The target is a PqqD family protein from Tistrella.

Target sequence: MGKRVVIPDDVLCQIIGETVVIFDVRSGEYLALDGVGARFWQLCQEDGDLNKAVAVLLQEYEVGEETLRADIAELVDELAAARVLTVTEA

Starting nanobody, numbered sequentially along the chain: EVQLVESGGGLVQPGGSLRLSCAASGYSLSRYVVGWYRQAPGKGREFVAAIDSGGSTEYADSVKGRFTISRDNSKNTVYLQMNSLRAEDTAVYYCAARHPFMAIFQYWGQGTQVTVSS

Predicted complex (target, then binder):
């Protein structure tokens, strides 16, 4: 996966404890990420390279690579549908 | 778009049983946490039960021992078996789904009415 993600400048997010709360501009509702999801979001704030983000998560969590990549791909699809994340190609 | 459809609600006497179904169309529930919530008139939604992708379950104390949540990924369906029903179980029951990395449920069905009355 050579895809990149970009968090639009107008997306609001706040860290409350270990949870990342994101305002979903499409629905007007809040999204909330915790655990691996919250860490993934933080990595995307630093660098949008999905392969680098997955590599960091594999070092930080006990999870299989195939499972993590599939879960991340579905998460990215949901965040993009909520318009809080944009997917671009290399 | 994810669409969740509940079925199996109805009128039942105290002590009776019902089996609710939650079917998804448009995508697979297999990686998602699926749960049931209920809402009585004039009250907020309250948690009933949830099942994760690995089959681990969680129940509200008020239903533990009486309700059983299960999933059949080949049918893309989650079930709630409700036994020993009581009047206080009367509510609209909602199916909900969330990605395992999300903290809150993002997808909800339209609900199915369960009425427990003598």
């Amino acid at each position: 996966m050579g895809k990149r993600v970009v968090i639009p400048d107008d997306v609001l997010c706040q860290i409350i404890g270990e949870t990342v709360v994101i305002f979903d501009v499409r629905s007007g509702e809040y999204l909330a990420l915790d655990g691996v999801g919250a860490r993934f979001w933080q990595l995307c704030q630093e660098d949008g390279d999905l392969n680098k983000a997955v590599a960091v998560l594999l070092q930080e969590y006990e999870v299989g690579e195939e499972t993590l990549r599939a879960d991340i791909a579905e998460l990215v699809d949901e965040l993009a549908a909520a318009r809080v994340l944009t997917v671009t190609e290399a | 778009e994810v669409q969740l459809v509940e079925s199996g609600g109805g009128l039942v006497q105290p002590g009776g049983s019902l089996r609710l179904s939650c079917a998804a169309s448009g995508y697979s529930l297999s990686r998602y946490v699926v749960g049931w919530y209920r809402q009585a008139p004039g009250k907020g939604r309250e948690f009933v039960a949830a099942i994760d992708s690995g089959g681990s379950t969680e129940y509200a104390d008020s239903v533990k021992g009486r309700f059983t949540i299960s999933r059949d990924n080949s049918k893309n369906t989650v079930y709630l078996q409700m036994n020993s029903l009581r009047a206080e179980d009367t509510a609209v029951y909602y199916c909900a789904a969330r990605h395992p990395f999300m903290a809150i449920f993002q997808y909800w069905g339209q609900g199915t009415q369960v009425t427990v009355s003598s």

All structures and outcomes here come from computed predictions, not from measurements.

Candidate 1 is R31F+M102K. The binder's R31, in CDR1, forms a salt bridge with target D71, while M102, in CDR3, lies against target L33, L75 and E78. With both mutations in place, predicted binding falls sharply. No reliable pose emerges. Losing a charge pair and putting a charge beside two leucines could each be costly.

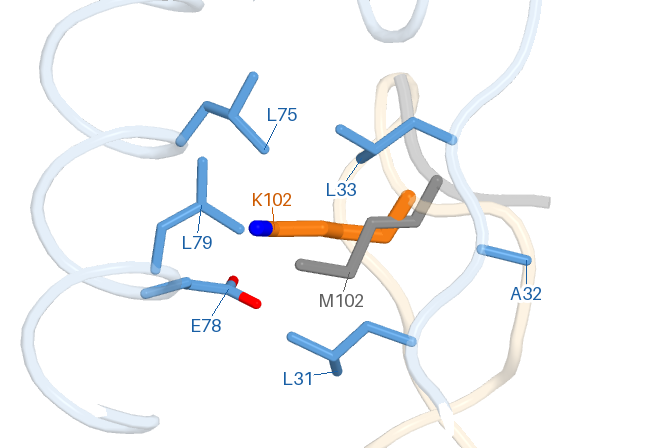
M102K overlaid on the earlier pose near target L33, L75 and E78, with the old side chain gray, the new one orange and target residues blue. Only one of the repeated predictions is pictured each time, with dashes for its possible hydrogen bonds; the text counts only contacts that most of the models share.

Candidate 2, M102L+A103T, changes the same methionine and its neighbor, which touches target A32 and D34 and makes a backbone hydrogen bond with A32. This variant's predicted affinity sinks below the running best. Its placement is uncertain, so contacts cannot explain why such modest changes hurt.

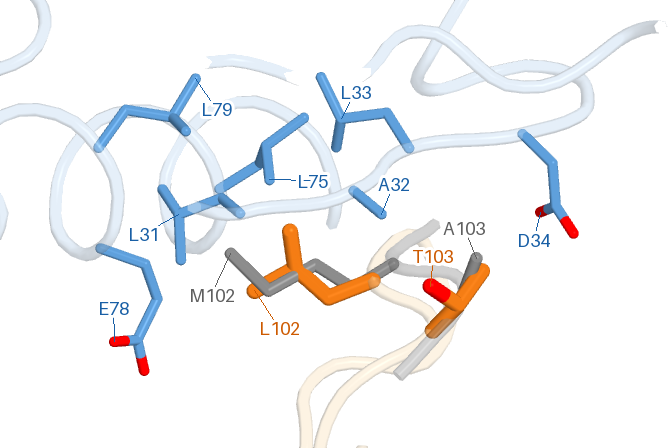
M102L+A103T near target A32, L33, D34 and L75.

Candidate 3, A103W, changes only that alanine beside target A32 and D34. Taken on its own, it appears to disfavor binding strongly in the model. No dependable pose results. Where two backbones pair closely, there is probably too little room for tryptophan.

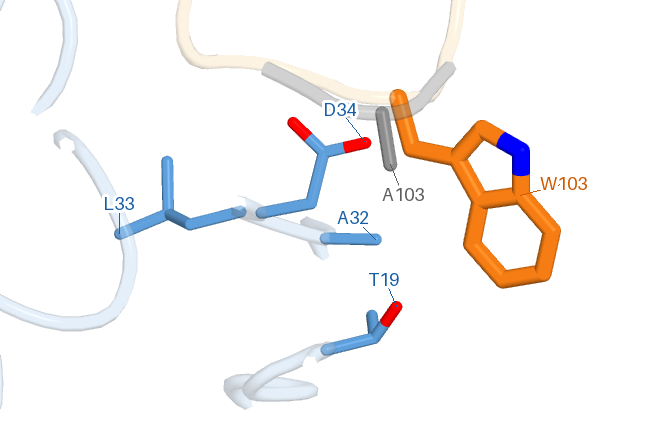
A103W beside target T19, A32, L33 and D34.

Candidate 4 is I104T+Y107R. In CDR3, I104 rests on target L31 and A32, and Y107 contacts and hydrogen-bonds to target E78. Predicted binding improves, and this becomes the running best. T104 keeps both contacts and adds a hydrogen bond to the A32 backbone, R107 forms a salt bridge with E78, and binder M102 now reaches target L31. Either new polar interaction could contribute.

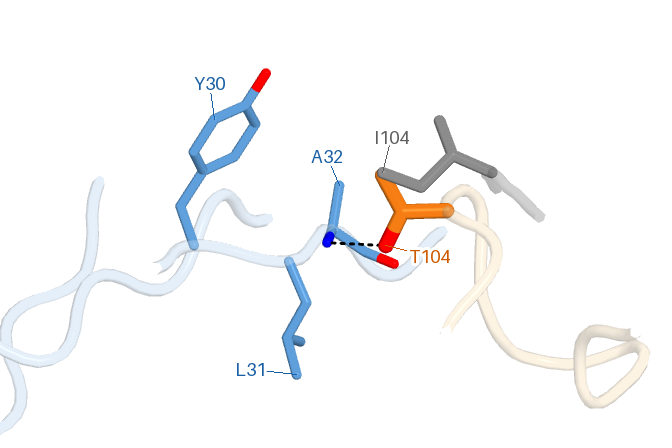
I104T beside target Y30, L31 and A32.

Candidate 5 is H99K+F101Y. In CDR3, H99 hydrogen-bonds to the backbone of target D71 and lies along D71, E74 and L75. F101 nestles among target V36, G37, L68, D71, I72 and L75, a largely nonpolar pocket between helices. With these mutations, computed binding drops steeply, and the pose is unresolved. Lysine might suit the nearby acids, but probably cannot reproduce the histidine ring's fit; the tyrosine's share is unclear.

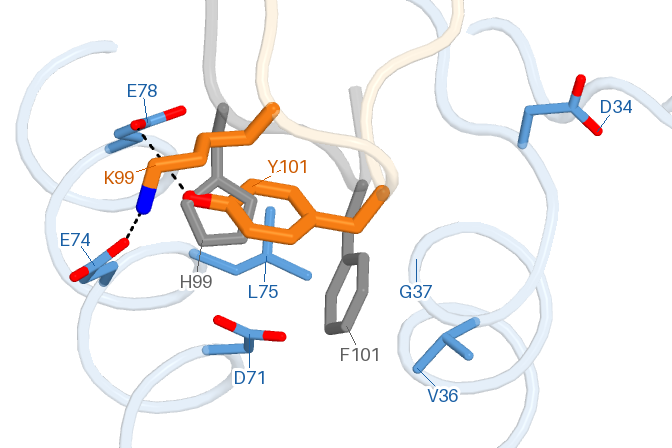
H99K+F101Y near target V36, G37, D71, E74 and L75.

Candidate 6, H99Y+F101N, replaces the same histidine on the target helix and phenylalanine in the pocket. Its predicted affinity lands far below the running best, with no trustworthy pose. Small, polar asparagine would fill the pocket poorly, and tyrosine may be too large at 99.

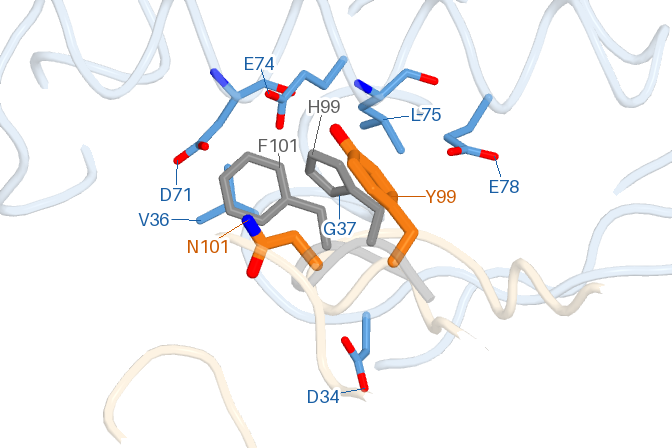
H99Y+F101N overlaid on the earlier pose near target V36, G37, D71 and L75.

Candidate 7, F101D+R107T, changes the pocket residue and the arginine paired with target E78. Together, the mutations appear to weaken modelled binding greatly. The model cannot place the binder with confidence. Burying aspartate among nonpolar groups near target D71 is a plausible cause, although the salt bridge goes too.

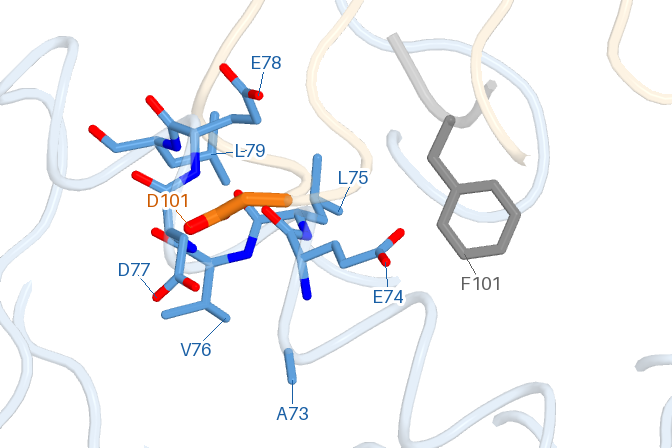
F101D overlaid on the earlier pose, with target residues A73 through L79 drawn.

Candidate 8 is Y32K+A103V. Y32, in CDR1, touches and hydrogen-bonds to target E78, while A103 still pairs with target A32. Predicted binding improves over the running best, and both mutations are kept. K32 forms a salt bridge with target E74, and binder Y27 takes over the contact and hydrogen bond with E78. V103 preserves the backbone pairing and adds contact with target L33. Better charge matching and snugger packing may both help.

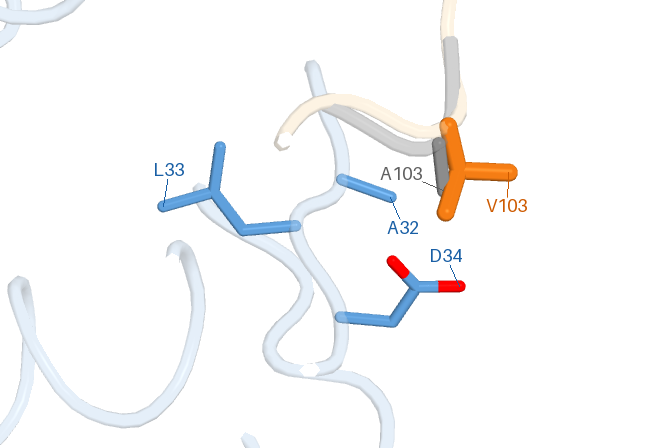
A103V against target A32, L33 and D34.

Candidate 9, V33I, alters a CDR1 residue with no persistent target contact. With isoleucine in place, predicted binding stays level, so the running best keeps valine. I33 makes no lasting contact either, which probably explains the indifference.

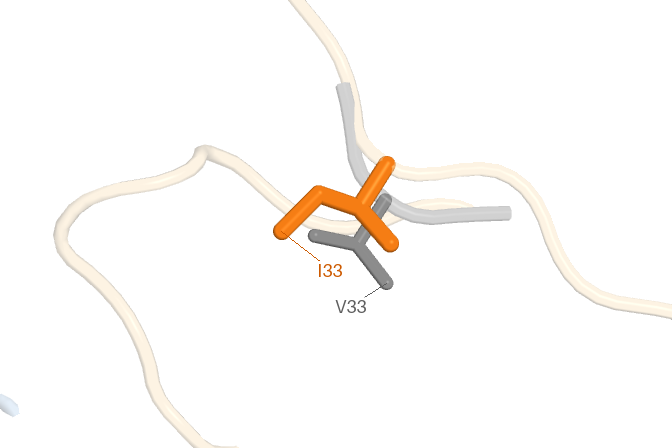
V33I, with no target residue close enough to draw.

Candidate 10, R107F, replaces the arginine that forms a salt bridge with target E78. The variant's predicted affinity rises, making it the running best. F107 only grazes E78, and binder M102 loses contact with target L31. These contacts do not explain the gain, but the salt bridge seems dispensable here.

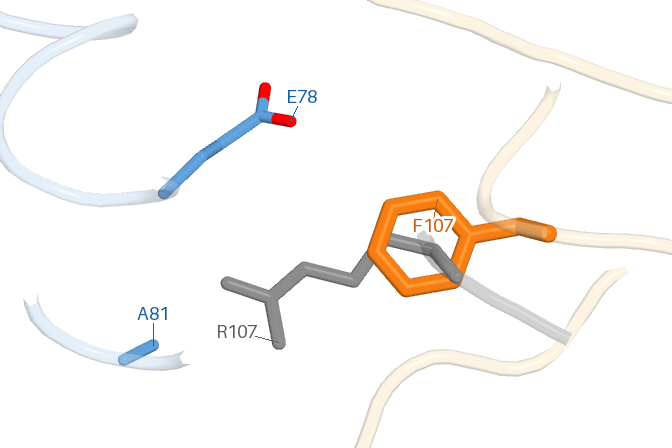
R107F near target E78 and A81.

Candidate 11 is F101K+T104Y. F101 fills the pocket and here makes a backbone hydrogen bond with target D34; T104 touches target Y30 and A32 and hydrogen-bonds to the A32 backbone. As a pair, the mutations appear highly unfavorable for predicted binding. No convincing pose remains. A charge in the pocket is again suspect, though tyrosine could also crowd the target strand.

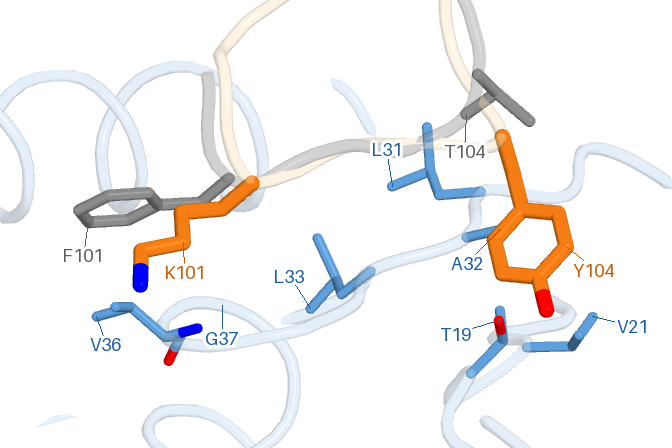
F101K+T104Y overlaid on the earlier pose near target L31, A32, V36 and G37.

Candidate 12, Y27D+F101R, replaces both the CDR1 tyrosine bonded to target E78 and the pocket phenylalanine. Computed binding deteriorates severely, and the pose is unreliable. Aspartate would face another acid, while arginine would bring charge into nonpolar surroundings; either could be responsible.

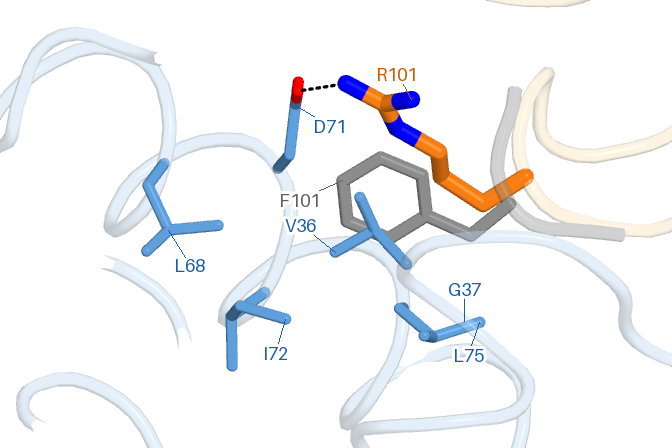
F101R among target V36, G37, L68, D71, I72 and L75.

Candidate 13, K32Y, restores the original tyrosine in place of the lysine paired with target E74. With this reversal, predicted binding falls a long way. Y32 returns to target E78, which binder F107 also touches, but Y27 loses its hold there and the lysine's salt bridge disappears. This single change suggests that K32 matters, probably both by pairing with E74 and by leaving E78 to Y27.

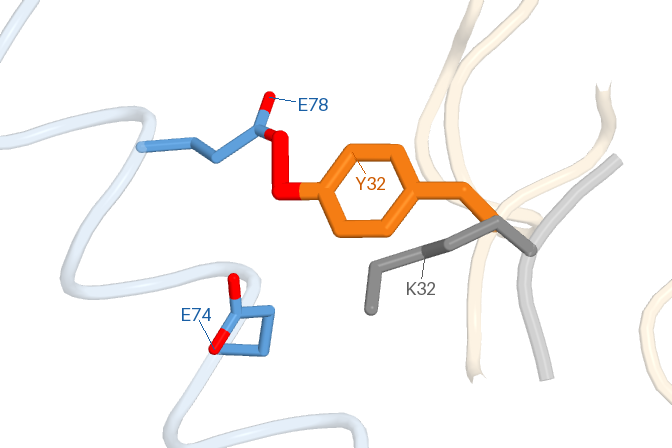
K32Y beside target E74 and E78.

Candidate 14, F101L+M102I, changes the pocket residue and the methionine resting on target L33 and L75. Its predicted affinity stays about level, and the running best stands. L101 touches only V36 and L75 and loses the D34 backbone bond, while I102 keeps the methionine's contacts and adds E78. Staying nonpolar may be enough here, or isoleucine may offset a loss in the pocket.

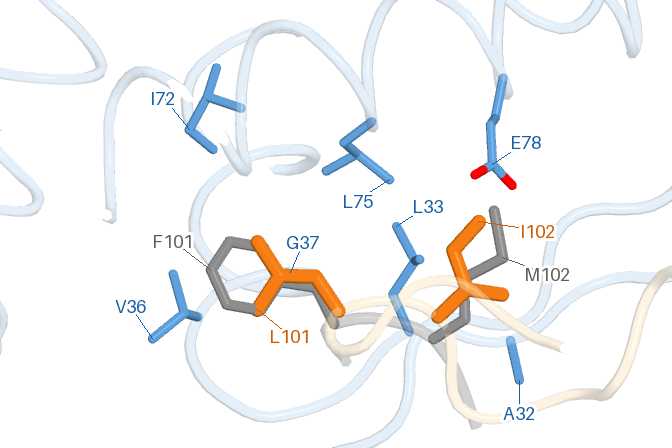
F101L+M102I near target L33, V36, L75 and E78.

Candidate 15, T104E, replaces the threonine that touches target Y30 and hydrogen-bonds to the A32 backbone. By itself, it appears to favor binding in the model, and it joins the running best. E104 has no persistent target contact, so the contacts leave this gain unexplained. The threonine's hydrogen bond seems not to be essential.

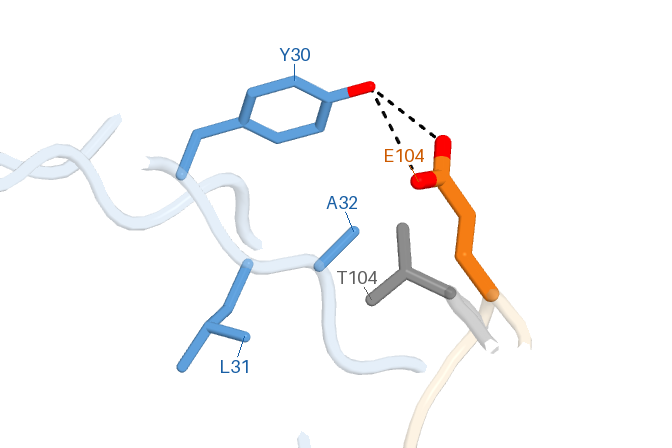
T104E near target Y30, L31 and A32.

Candidate 16 is F101L+V103F, changing the pocket residue and the valine against target A32, L33 and D34. Predicted binding deteriorates markedly. L101 reaches V36, G37 and L75 but loses the D34 backbone bond, and F103 keeps the valine's contacts. Binder H99 gains contact with target E78 as M102 loses it. Because leucine was tolerated in candidate 14 and tryptophan at 103 was not in candidate 3, bulk at 103 is the likelier problem, though the pair does not isolate it.

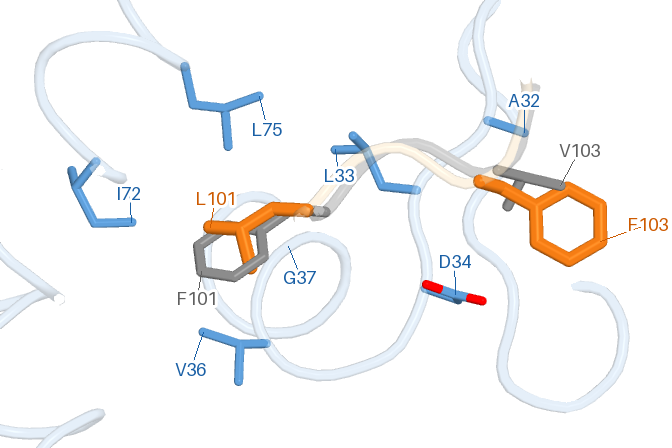
F101L+V103F near target A32, L33, D34, V36 and L75.

Candidate 17, F101Y, adds a hydroxyl to the ring in the target's pocket. With tyrosine in place, computed binding holds steady, and phenylalanine stays. Y101 keeps the D34 backbone bond and every pocket contact except L68, so the ring seems to do the same job. This points toward H99K as the trouble in candidate 5, although the surrounding sequence has since changed.

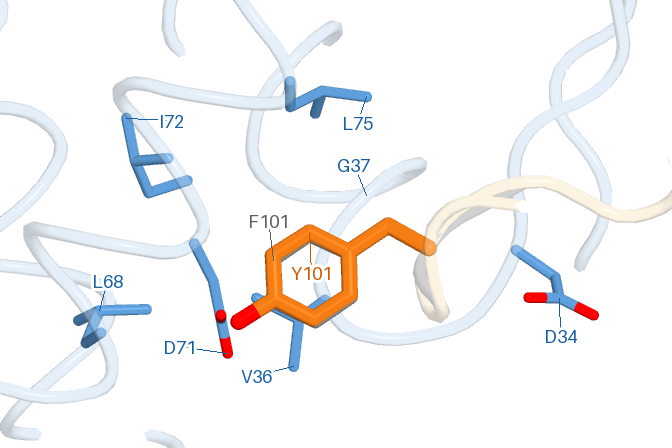
F101Y among target V36, G37, L68, D71, I72 and L75.

The best design overall is candidate 15, which carries Y32K+A103V+I104E+Y107F relative to the start. It is predicted to bind far better, with a confidently modelled interface.

Final sequence: EVQLVESGGGLVQPGGSLRLSCAASGYSLSRKVVGWYRQAPGKGREFVAAIDSGGSTEYADSVKGRFTISRDNSKNTVYLQMNSLRAEDTAVYYCAARHPFMVEFQFWGQGTQVTVSS

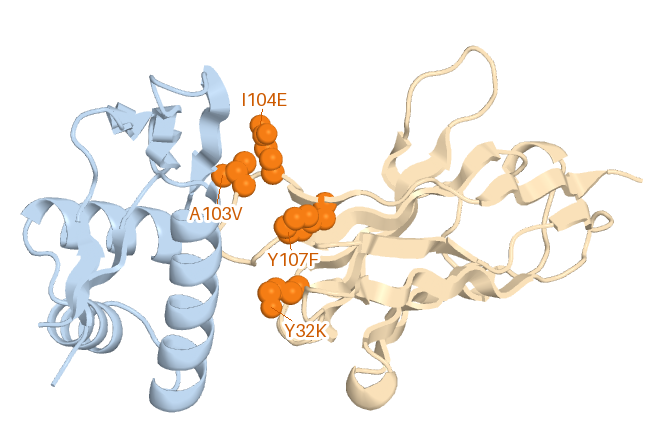
The final complex, with the target pale blue, the binder pale orange and the changed side chains as orange spheres.

The predictions favor a binder that fills the target's pocket around V36, L68, I72 and L75 with phenylalanine or tyrosine at 101, and puts a nonpolar side chain at 102, against L75. Leucine at 101 holds up only alongside M102I. Position 103 suits a small nonpolar residue such as valine, with the backbones of binder 101 and 103 bonded to target D34 and A32.

Along the target's acidic helix, the predictions favor R31 pairing with D71 and E74, K32 pairing with E74, Y27 hydrogen-bonding to E78, and H99 lying along the helix. K32 has the clearest support, since the others were changed only in pairs. Glutamate at 104 and phenylalanine at 107 are preferred despite making little contact. The changes to avoid, judging mostly from paired mutations, are charged or small polar residues at 101, large aromatics at 103, and loss of H99 or of the positive charges facing the helix from CDR1.